# A helical minibinder against a Sphingomonas MerR family regulator

The target was a MerR family transcriptional regulator from Sphingomonas.

Target sequence: MAGEDRVMDQELHGIHAVADTLGITPRTLRLYEDKGLIHPVRVGNNRAYSHRDIVRMRLILRGKRLGFTLREIQEFLDLYSSDAGNDEQMHALATRCRTRIDALNLQRQALEQTVAELEELEQTARARSVPDGAVGRPPRQPYPRAGGDPG

Starting binder, 92 residues: GPEEARKRRYEALVVQAYADQETFQEQIEQAMAGEAPRDFSDAELSEAEDLNDDLIEYLPDMIVAIMKNDLDAAEALLAPIERTIAKLRRLL

This is the structural model for those sequences.
Amino acid sequence: MAGEDRVMDQELHGIHAVADTLGITPRTLRLYEDKGLIHPVRVGNNRAYSHRDIVRMRLILRGKRLGFTLREIQEFLDLYSSDAGNDEQMHALATRCRTRIDALNLQRQALEQTVAELEELEQTARARSVPDGAVGRPPRQPYPRAGGDPG
Amino acid sequence: GPEEARKRRYEALVVQAYADQETFQEQIEQAMAGEAPRDFSDAELSEAEDLNDDLIEYLPDMIVAIMKNDLDAAEALLAPIERTIAKLRRLL
């Protein structure tokens, strides 16, 4: 019974099934294999992916969304696979996270500043929507006038 | 002051560079999905991914330089960041 459970953990999947499951293309899977991030076995001319390969791909895709390089993600995958975390490697991970957080905070500040500048421009444009000094007219009556005249 | 104005310029540059990097990432993903306006070879996409990774590595270094108020380090990073962005624009 225990051996059969372990054999199920070694079940292999084809490239198209894995790509569909992960929401990516077979081309992405081949690229990341070429970069050494995953190591599917070959069955004839076809790649076969283990459950471990699929888990590694999920972690890779998550790391890319968080803004890490493939080189950083490979380093973190090696750490994730270890039974005992290395204190220096965990500190390095925390440092990279803080740097990414700082970058995101700068982006947020820039967006907030851009919105404020556009709001000022909008107010300026609205205040100047009717040009003063239209030529060819005698002095115009400034408006509004108290007690509005029926026209 | 003058130092604060330089720091703000580097902050704006790094924010723009992160926005550019995000755009390149989307373009690479579109090309891998067959949704790009042209066909890309596997070699071209591998090069684009490597350049995108280089850019991702440079940008945190710029953040650190800005946070340490190390304006010489920040200035030194402009050329490699600009070159990497230029290569990605030509490729993609």

The site was largely helical. One stretch of the target offered Arg27, Leu31 and Lys35, a second ran from Lys64 through a loop to Leu70 and Arg71, and a third displayed Thr99, Ala103, Leu106 and Gln107. The binder met them with helices 1 and 2 and the connecting loop. All structures here were computed, so every effect on binding is a prediction, not a measurement.

Each candidate carried binder mutations and was compared with the parent, the best design so far.

## Helix 1 and the start of helix 2

The first candidate, serine 41 to phenylalanine with serine 46 to asparagine, seemed to leave predicted affinity intact. Loop position 41 only grazed target Arg27 before and after, as did position 46 with target Leu31 and Lys35. Neither larger side chain found a firmer contact, and the parent stayed.

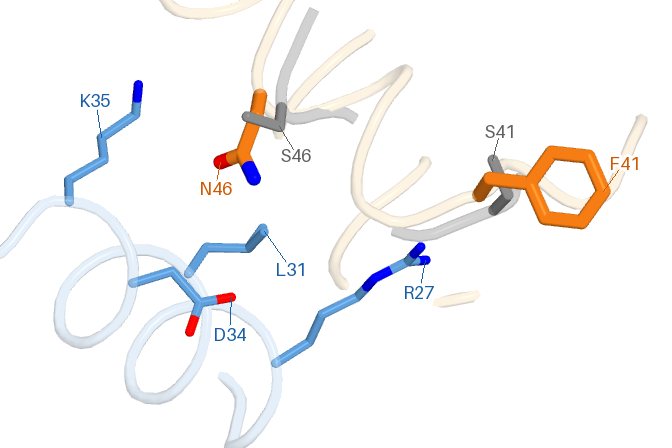
Serine 41 to phenylalanine and serine 46 to asparagine near target Arg27, Leu31 and Lys35, with old side chains gray, new ones orange and target residues blue. Each close-up shows one of several predicted models, with close polar atoms joined by dashes; some don't hold up in repeat predictions, and the text doesn't count them.

Tyrosine 18 to valine with serine 46 to threonine weakened predicted binding. Tyr18, in helix 1, had rested against target Ala103 and Gln107, and the candidate could not be placed reliably on the target. Valine may have been too short to replace the ring, though the mutations were not separated.

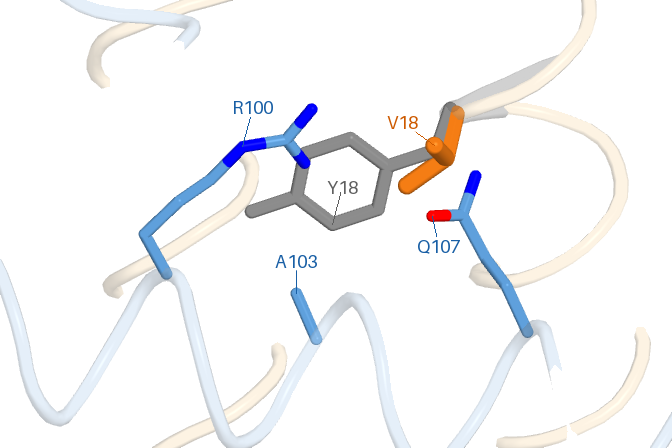
Tyrosine 18 to valine, overlaid on the parent's pose, near target Arg100, Ala103 and Gln107.

For the variant with alanine 19 to serine and methionine 32 to leucine, the modeled interface bound better. Position 19 still only brushed target Gln107. Leu32 kept the backbone hydrogen bond to target Thr25 and the contact with Leu31, but leaned on Arg27 instead of Thr28. Binder Ser46 also gained a backbone hydrogen bond with target Lys35. Leucine may have fitted this patch more snugly, but neither mutation was isolated. Both entered the parent.

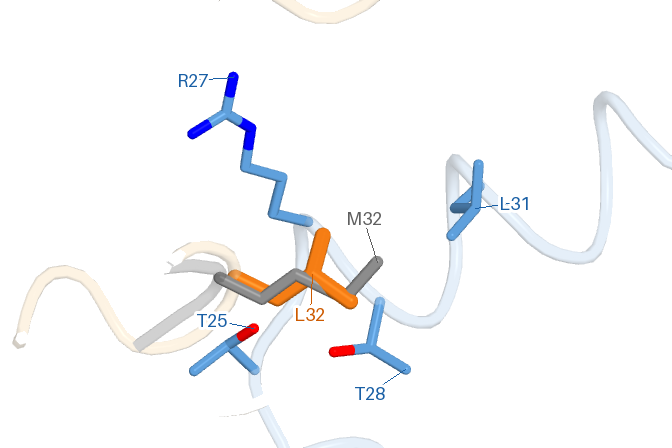
Methionine 32 to leucine beside target Thr25, Arg27, Thr28 and Leu31.

Modeling suggested that, with tyrosine 18 to glutamine and aspartate 53 to serine, the binder lost affinity. Gln18 hydrogen-bonded to target Gln107 but left Ala103. In helix 2, Asp53 had formed a salt bridge with target Lys64, lain against Thr69 and Leu70, and accepted a hydrogen bond from the Leu70 backbone. Short, neutral serine kept only Thr69. Losses at either position could have mattered.

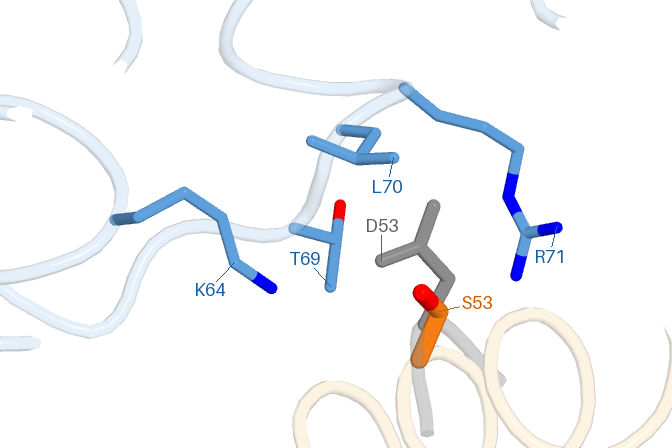
Aspartate 53 to serine near target Lys64, Thr69, Leu70 and Arg71.

Serine 19 to alanine with leucine 32 to phenylalanine was predicted to make the binder less potent than the parent. No dependable binding arrangement emerged. Since the starting design had docked with Ala19, the likelier cause was a ring too bulky for leucine's place against target Arg27 and Leu31.

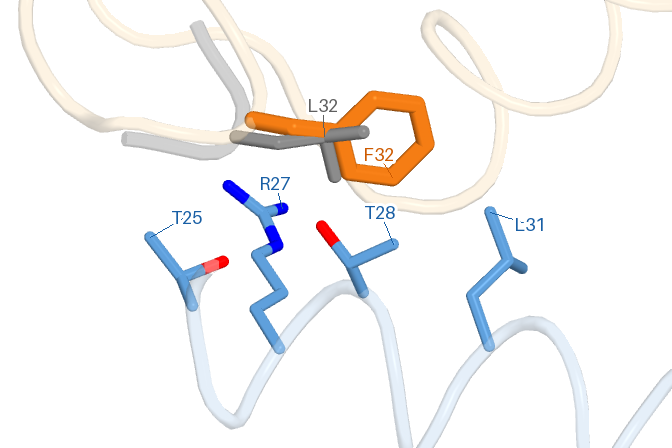
Leucine 32 to phenylalanine near target Thr25, Arg27, Thr28 and Leu31.

## Helix 2 and the margins of the interface

Given isoleucine 56 to aspartate, the model expected essentially unaltered binding. Aspartate still touched target Thr69 and added a backbone hydrogen bond with Arg96, while binder Asp53 lost its Thr69 contact and its hydrogen bond to target Leu70. Position 56 apparently did not need to be hydrophobic. The parent was kept.

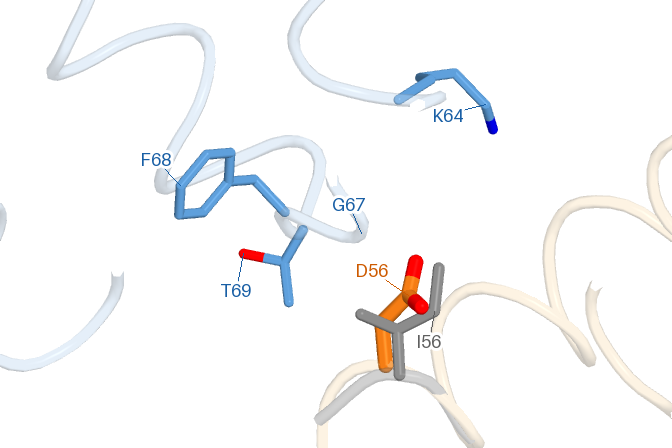
Isoleucine 56 to aspartate beside target Lys64, Gly67, Phe68 and Thr69.

Valine 64 to threonine appeared to preserve computed affinity. Neither of these similarly shaped side chains touched the target consistently, which probably explained the indifference. Valine stayed.

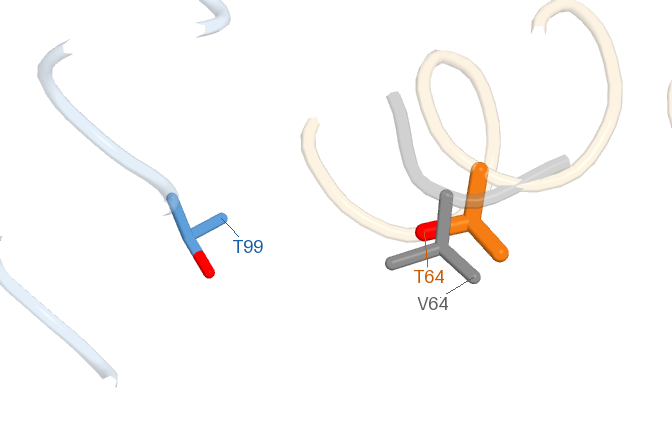
Valine 64 to threonine near target Thr99.

Glutamate 11 to tyrosine weakened binding in the model. Glu11, early in helix 1, had lain against target Leu106 in the starting design but had no stable contact in this parent. With tyrosine, the binder's placement became uncertain, which the contacts did not explain.

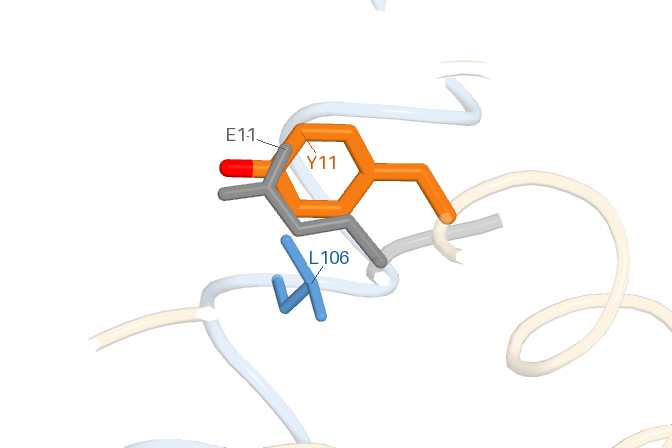
Glutamate 11 to tyrosine near target Leu106.

## Around target Arg27 and Lys64

With leucine 45 to serine and aspartate 53 to glutamate, the modeled interface bound about as before. Ser45 replaced packing against target Arg27 with a hydrogen bond. Glu53 lost the salt bridge to target Lys64 but, unlike serine earlier, held both Thr69 and Leu70, including the backbone hydrogen bond. That suggested either acid could serve here. Neither mutation was adopted.

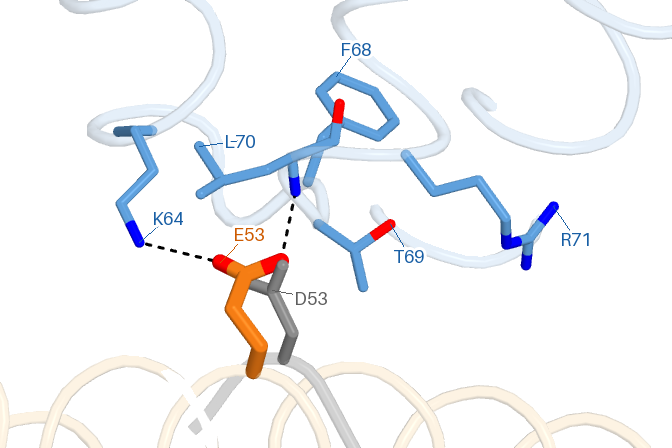
Aspartate 53 to glutamate near target Lys64, Thr69, Leu70 and Arg71.

The calculations suggested that, upon glutamine 25 to glutamate and aspartate 42 to serine, the binder lost affinity. Glu25 turned a glancing contact with target Lys64 into a salt bridge, while Ser42 gave up the one to target Arg27. The old charge pair may have been worth more than the new, though neither mutation was tried alone.

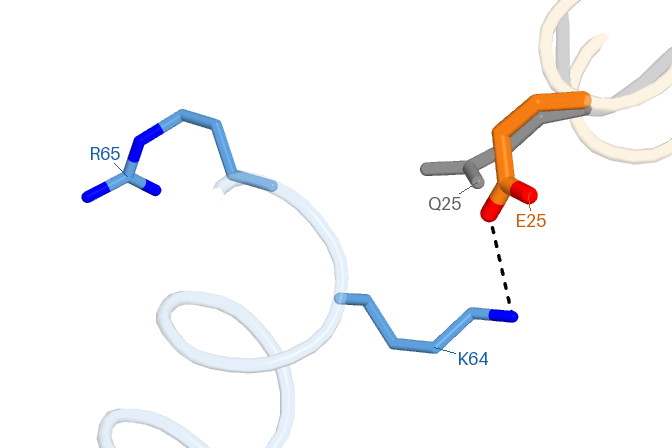
Glutamine 25 to glutamate beside target Lys64 and Arg65.

Leucine 32 to lysine with leucine 45 to serine lowered predicted potency relative to the parent. Lys32 left target Arg27 and Leu31 for Thr28 and a hydrogen bond to the target's Tyr32. Ser45 now scarcely reached Arg27, and binder Ser46 lost its bond to target Lys35. Ser45 had been tolerated in another pairing, so the positive lysine, or stripping both leucines from Arg27, was a plausible cause.

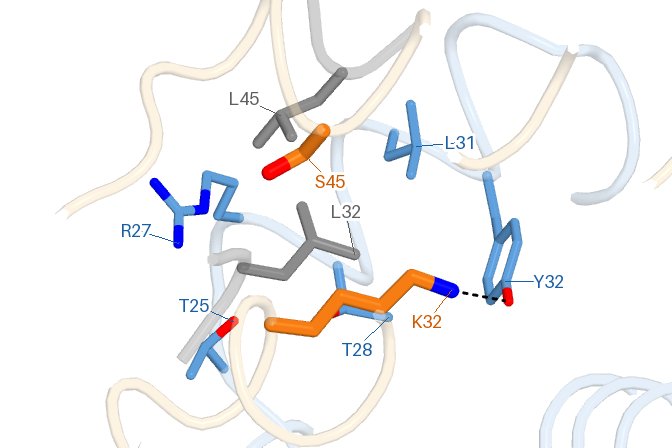
Leucine 32 to lysine and leucine 45 to serine near target Arg27, Thr28, Leu31 and Tyr32.

## The target helix bearing Leu106, and binder helix 3

Given valine 15 to leucine, the model expected much the same binding. Leucine stayed against target Leu106 and Gln107 but lost Ala110. Either aliphatic side chain seemed adequate, and valine remained.

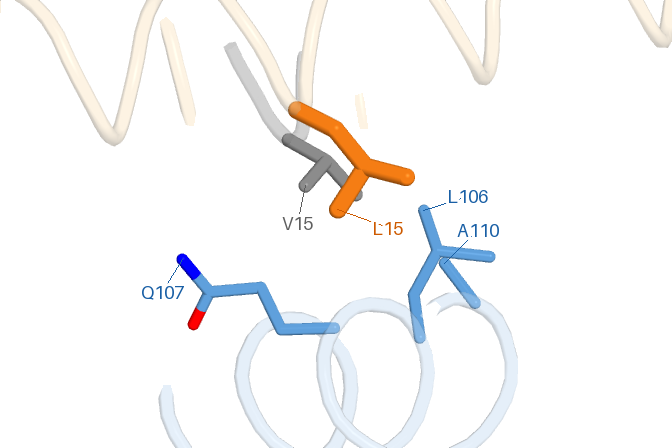
Valine 15 to leucine against target Leu106, Gln107 and Ala110.

Tyrosine 58 to histidine with isoleucine 63 to leucine seemed to enhance modeled affinity. Position 58 had no lasting target contact in either form. Leu63 kept target Ala103 and also reached Asp102, perhaps because leucine branches farther from the backbone. A contribution from His58 could not be excluded, and both were carried forward.

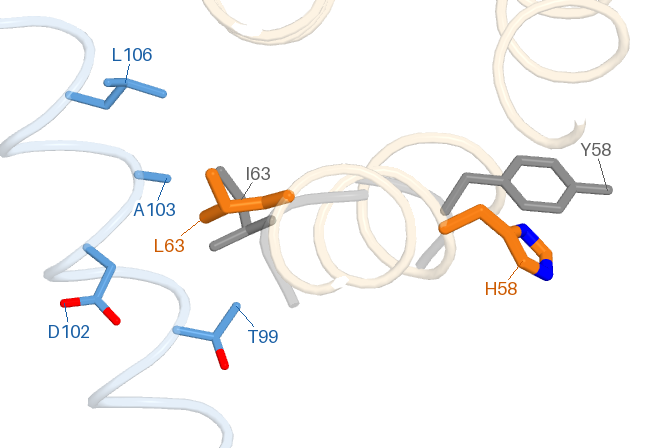
Tyrosine 58 to histidine and isoleucine 63 to leucine, with target Thr99, Asp102, Ala103 and Leu106.

Leucine 77 to glutamine strengthened predicted binding. This helix 3 position stayed clear of the target, so the contacts offered no explanation, and any effect was presumably indirect. Gln77 joined the parent.

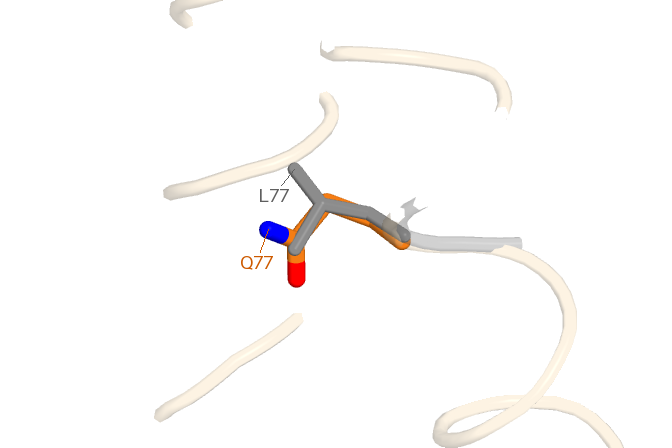
Leucine 77 to glutamine, with no target residue close enough to draw.

For the valine 15 to glycine variant, the computed interface bound worse. Glycine surrendered the packing on target Leu106 and Gln107, and binder Glu11 also came away from Leu106. Since leucine had been tolerated, the position probably needed some nonpolar bulk. Glycine also tends to loosen helices.

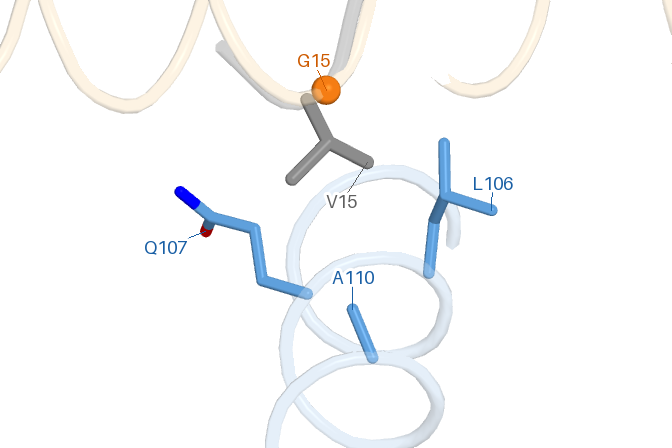
Valine 15 to glycine opposite target Leu106, Gln107 and Ala110.

Modeling suggested that, upon proline 60 to serine, the binder gained affinity. Proline had pressed on target Thr99, whereas serine only skimmed Arg96 and Thr99. Elsewhere, however, binder Asp53 settled against target Arg71, Leu63 against Thr99, and Met67 against Leu106. Removing a proline may have let helix 2 lie better along the target. Ser60 was retained.

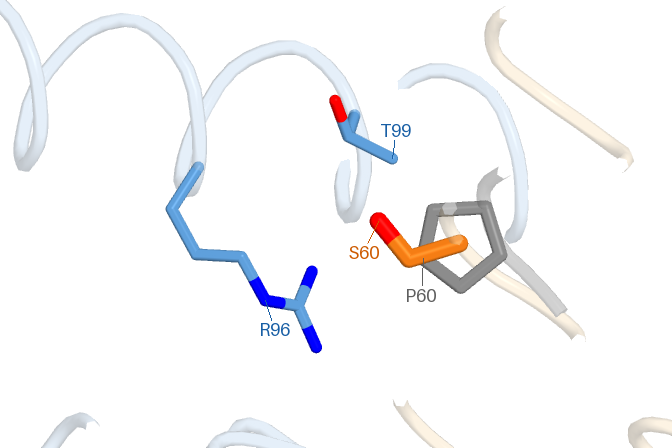
Proline 60 to serine near target Arg96 and Thr99.

## Charged positions facing the target

Leucine 32 to arginine with glutamate 49 to glutamine was predicted to render the binder far less potent than the parent. Arg32 still lay on target Arg27 and Leu31, and reached Thr28, but lost the backbone hydrogen bond to Thr25. Gln49 gave up the salt bridge to target Lys64 and the packing on Lys35 and Leu70. Binder Gln25, Ser46 and Asp53 lost contacts too. Adding a positive charge while removing a negative one probably suited this basic surface poorly, though each mutation's share was unknown.

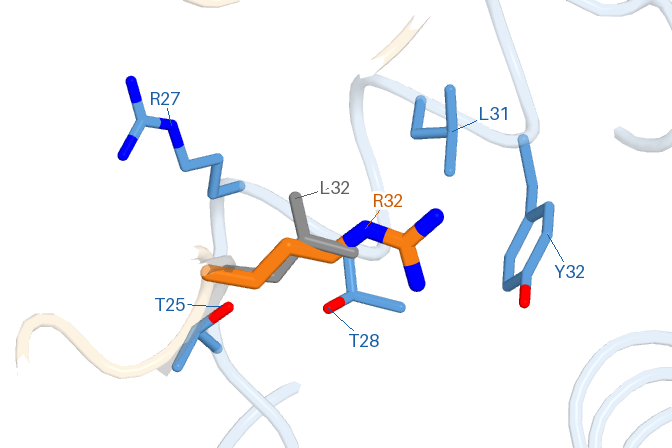
Leucine 32 to arginine near target Thr25, Arg27, Thr28, Leu31 and Tyr32.

Given glutamate 22 to threonine, the model expected roughly unaltered binding. Threonine lost both the salt bridge to target Arg100 and the hydrogen bond to Gln107, so these apparently contributed little, perhaps because water competed for them. Glu22 stayed.

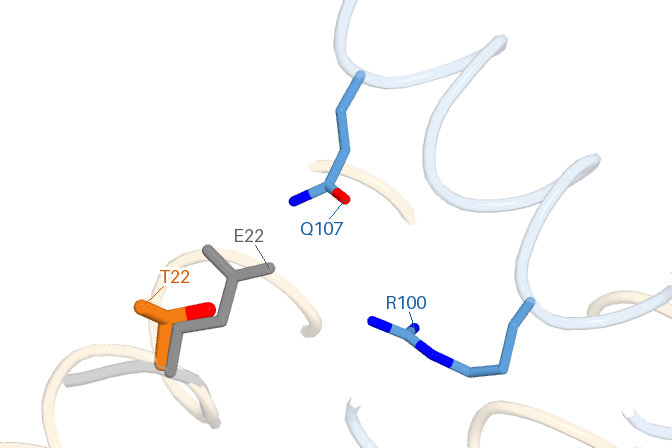
Glutamate 22 to threonine near target Arg100 and Gln107.

## The whole interface

The best design carried Ser19, Leu32, His58, Ser60, Leu63 and Gln77. It was predicted to bind far better than the starting binder, with a confidently modeled interface.

Final sequence: GPEEARKRRYEALVVQAYSDQETFQEQIEQALAGEAPRDFSDAELSEAEDLNDDLIEHLSDMLVAIMKNDLDAAEAQLAPIERTIAKLRRLL

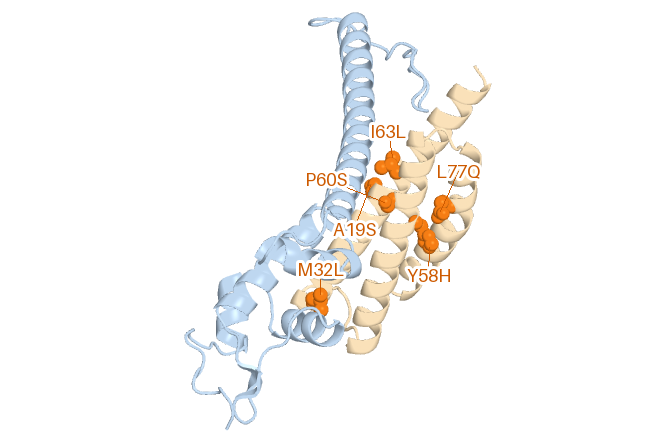
The final complex, with the target pale blue, the binder pale orange and side chains that differ from the start as orange spheres.

The predictions favored an acidic helix 2 facing the target's basic residues: binder Asp42 with Arg27, Glu49 with Lys64, Asp50 with Lys35, Asp53 with Lys64 and Arg71, and Asp54 and Glu57 with Arg71. Candidates that neutralized position 42, 49 or 53 fared worse, always alongside another mutation. Positions 50, 54 and 57 went untested, and the salt bridge from Glu22 was dispensable.

They also favored moderate nonpolar side chains: leucine at 32 against target Arg27 and Leu31, valine or leucine at 15 against Leu106, and leucine at 63 against Thr99 and Ala103, with Tyr18 also covering Ala103. Serine was preferred to proline at 60, and glutamine to leucine at 77. Glycine at 15 and tyrosine at 11 were disfavored outright. Evidence from paired mutations also argued against replacing Tyr18 with a smaller residue, or putting phenylalanine or a positive charge at 32.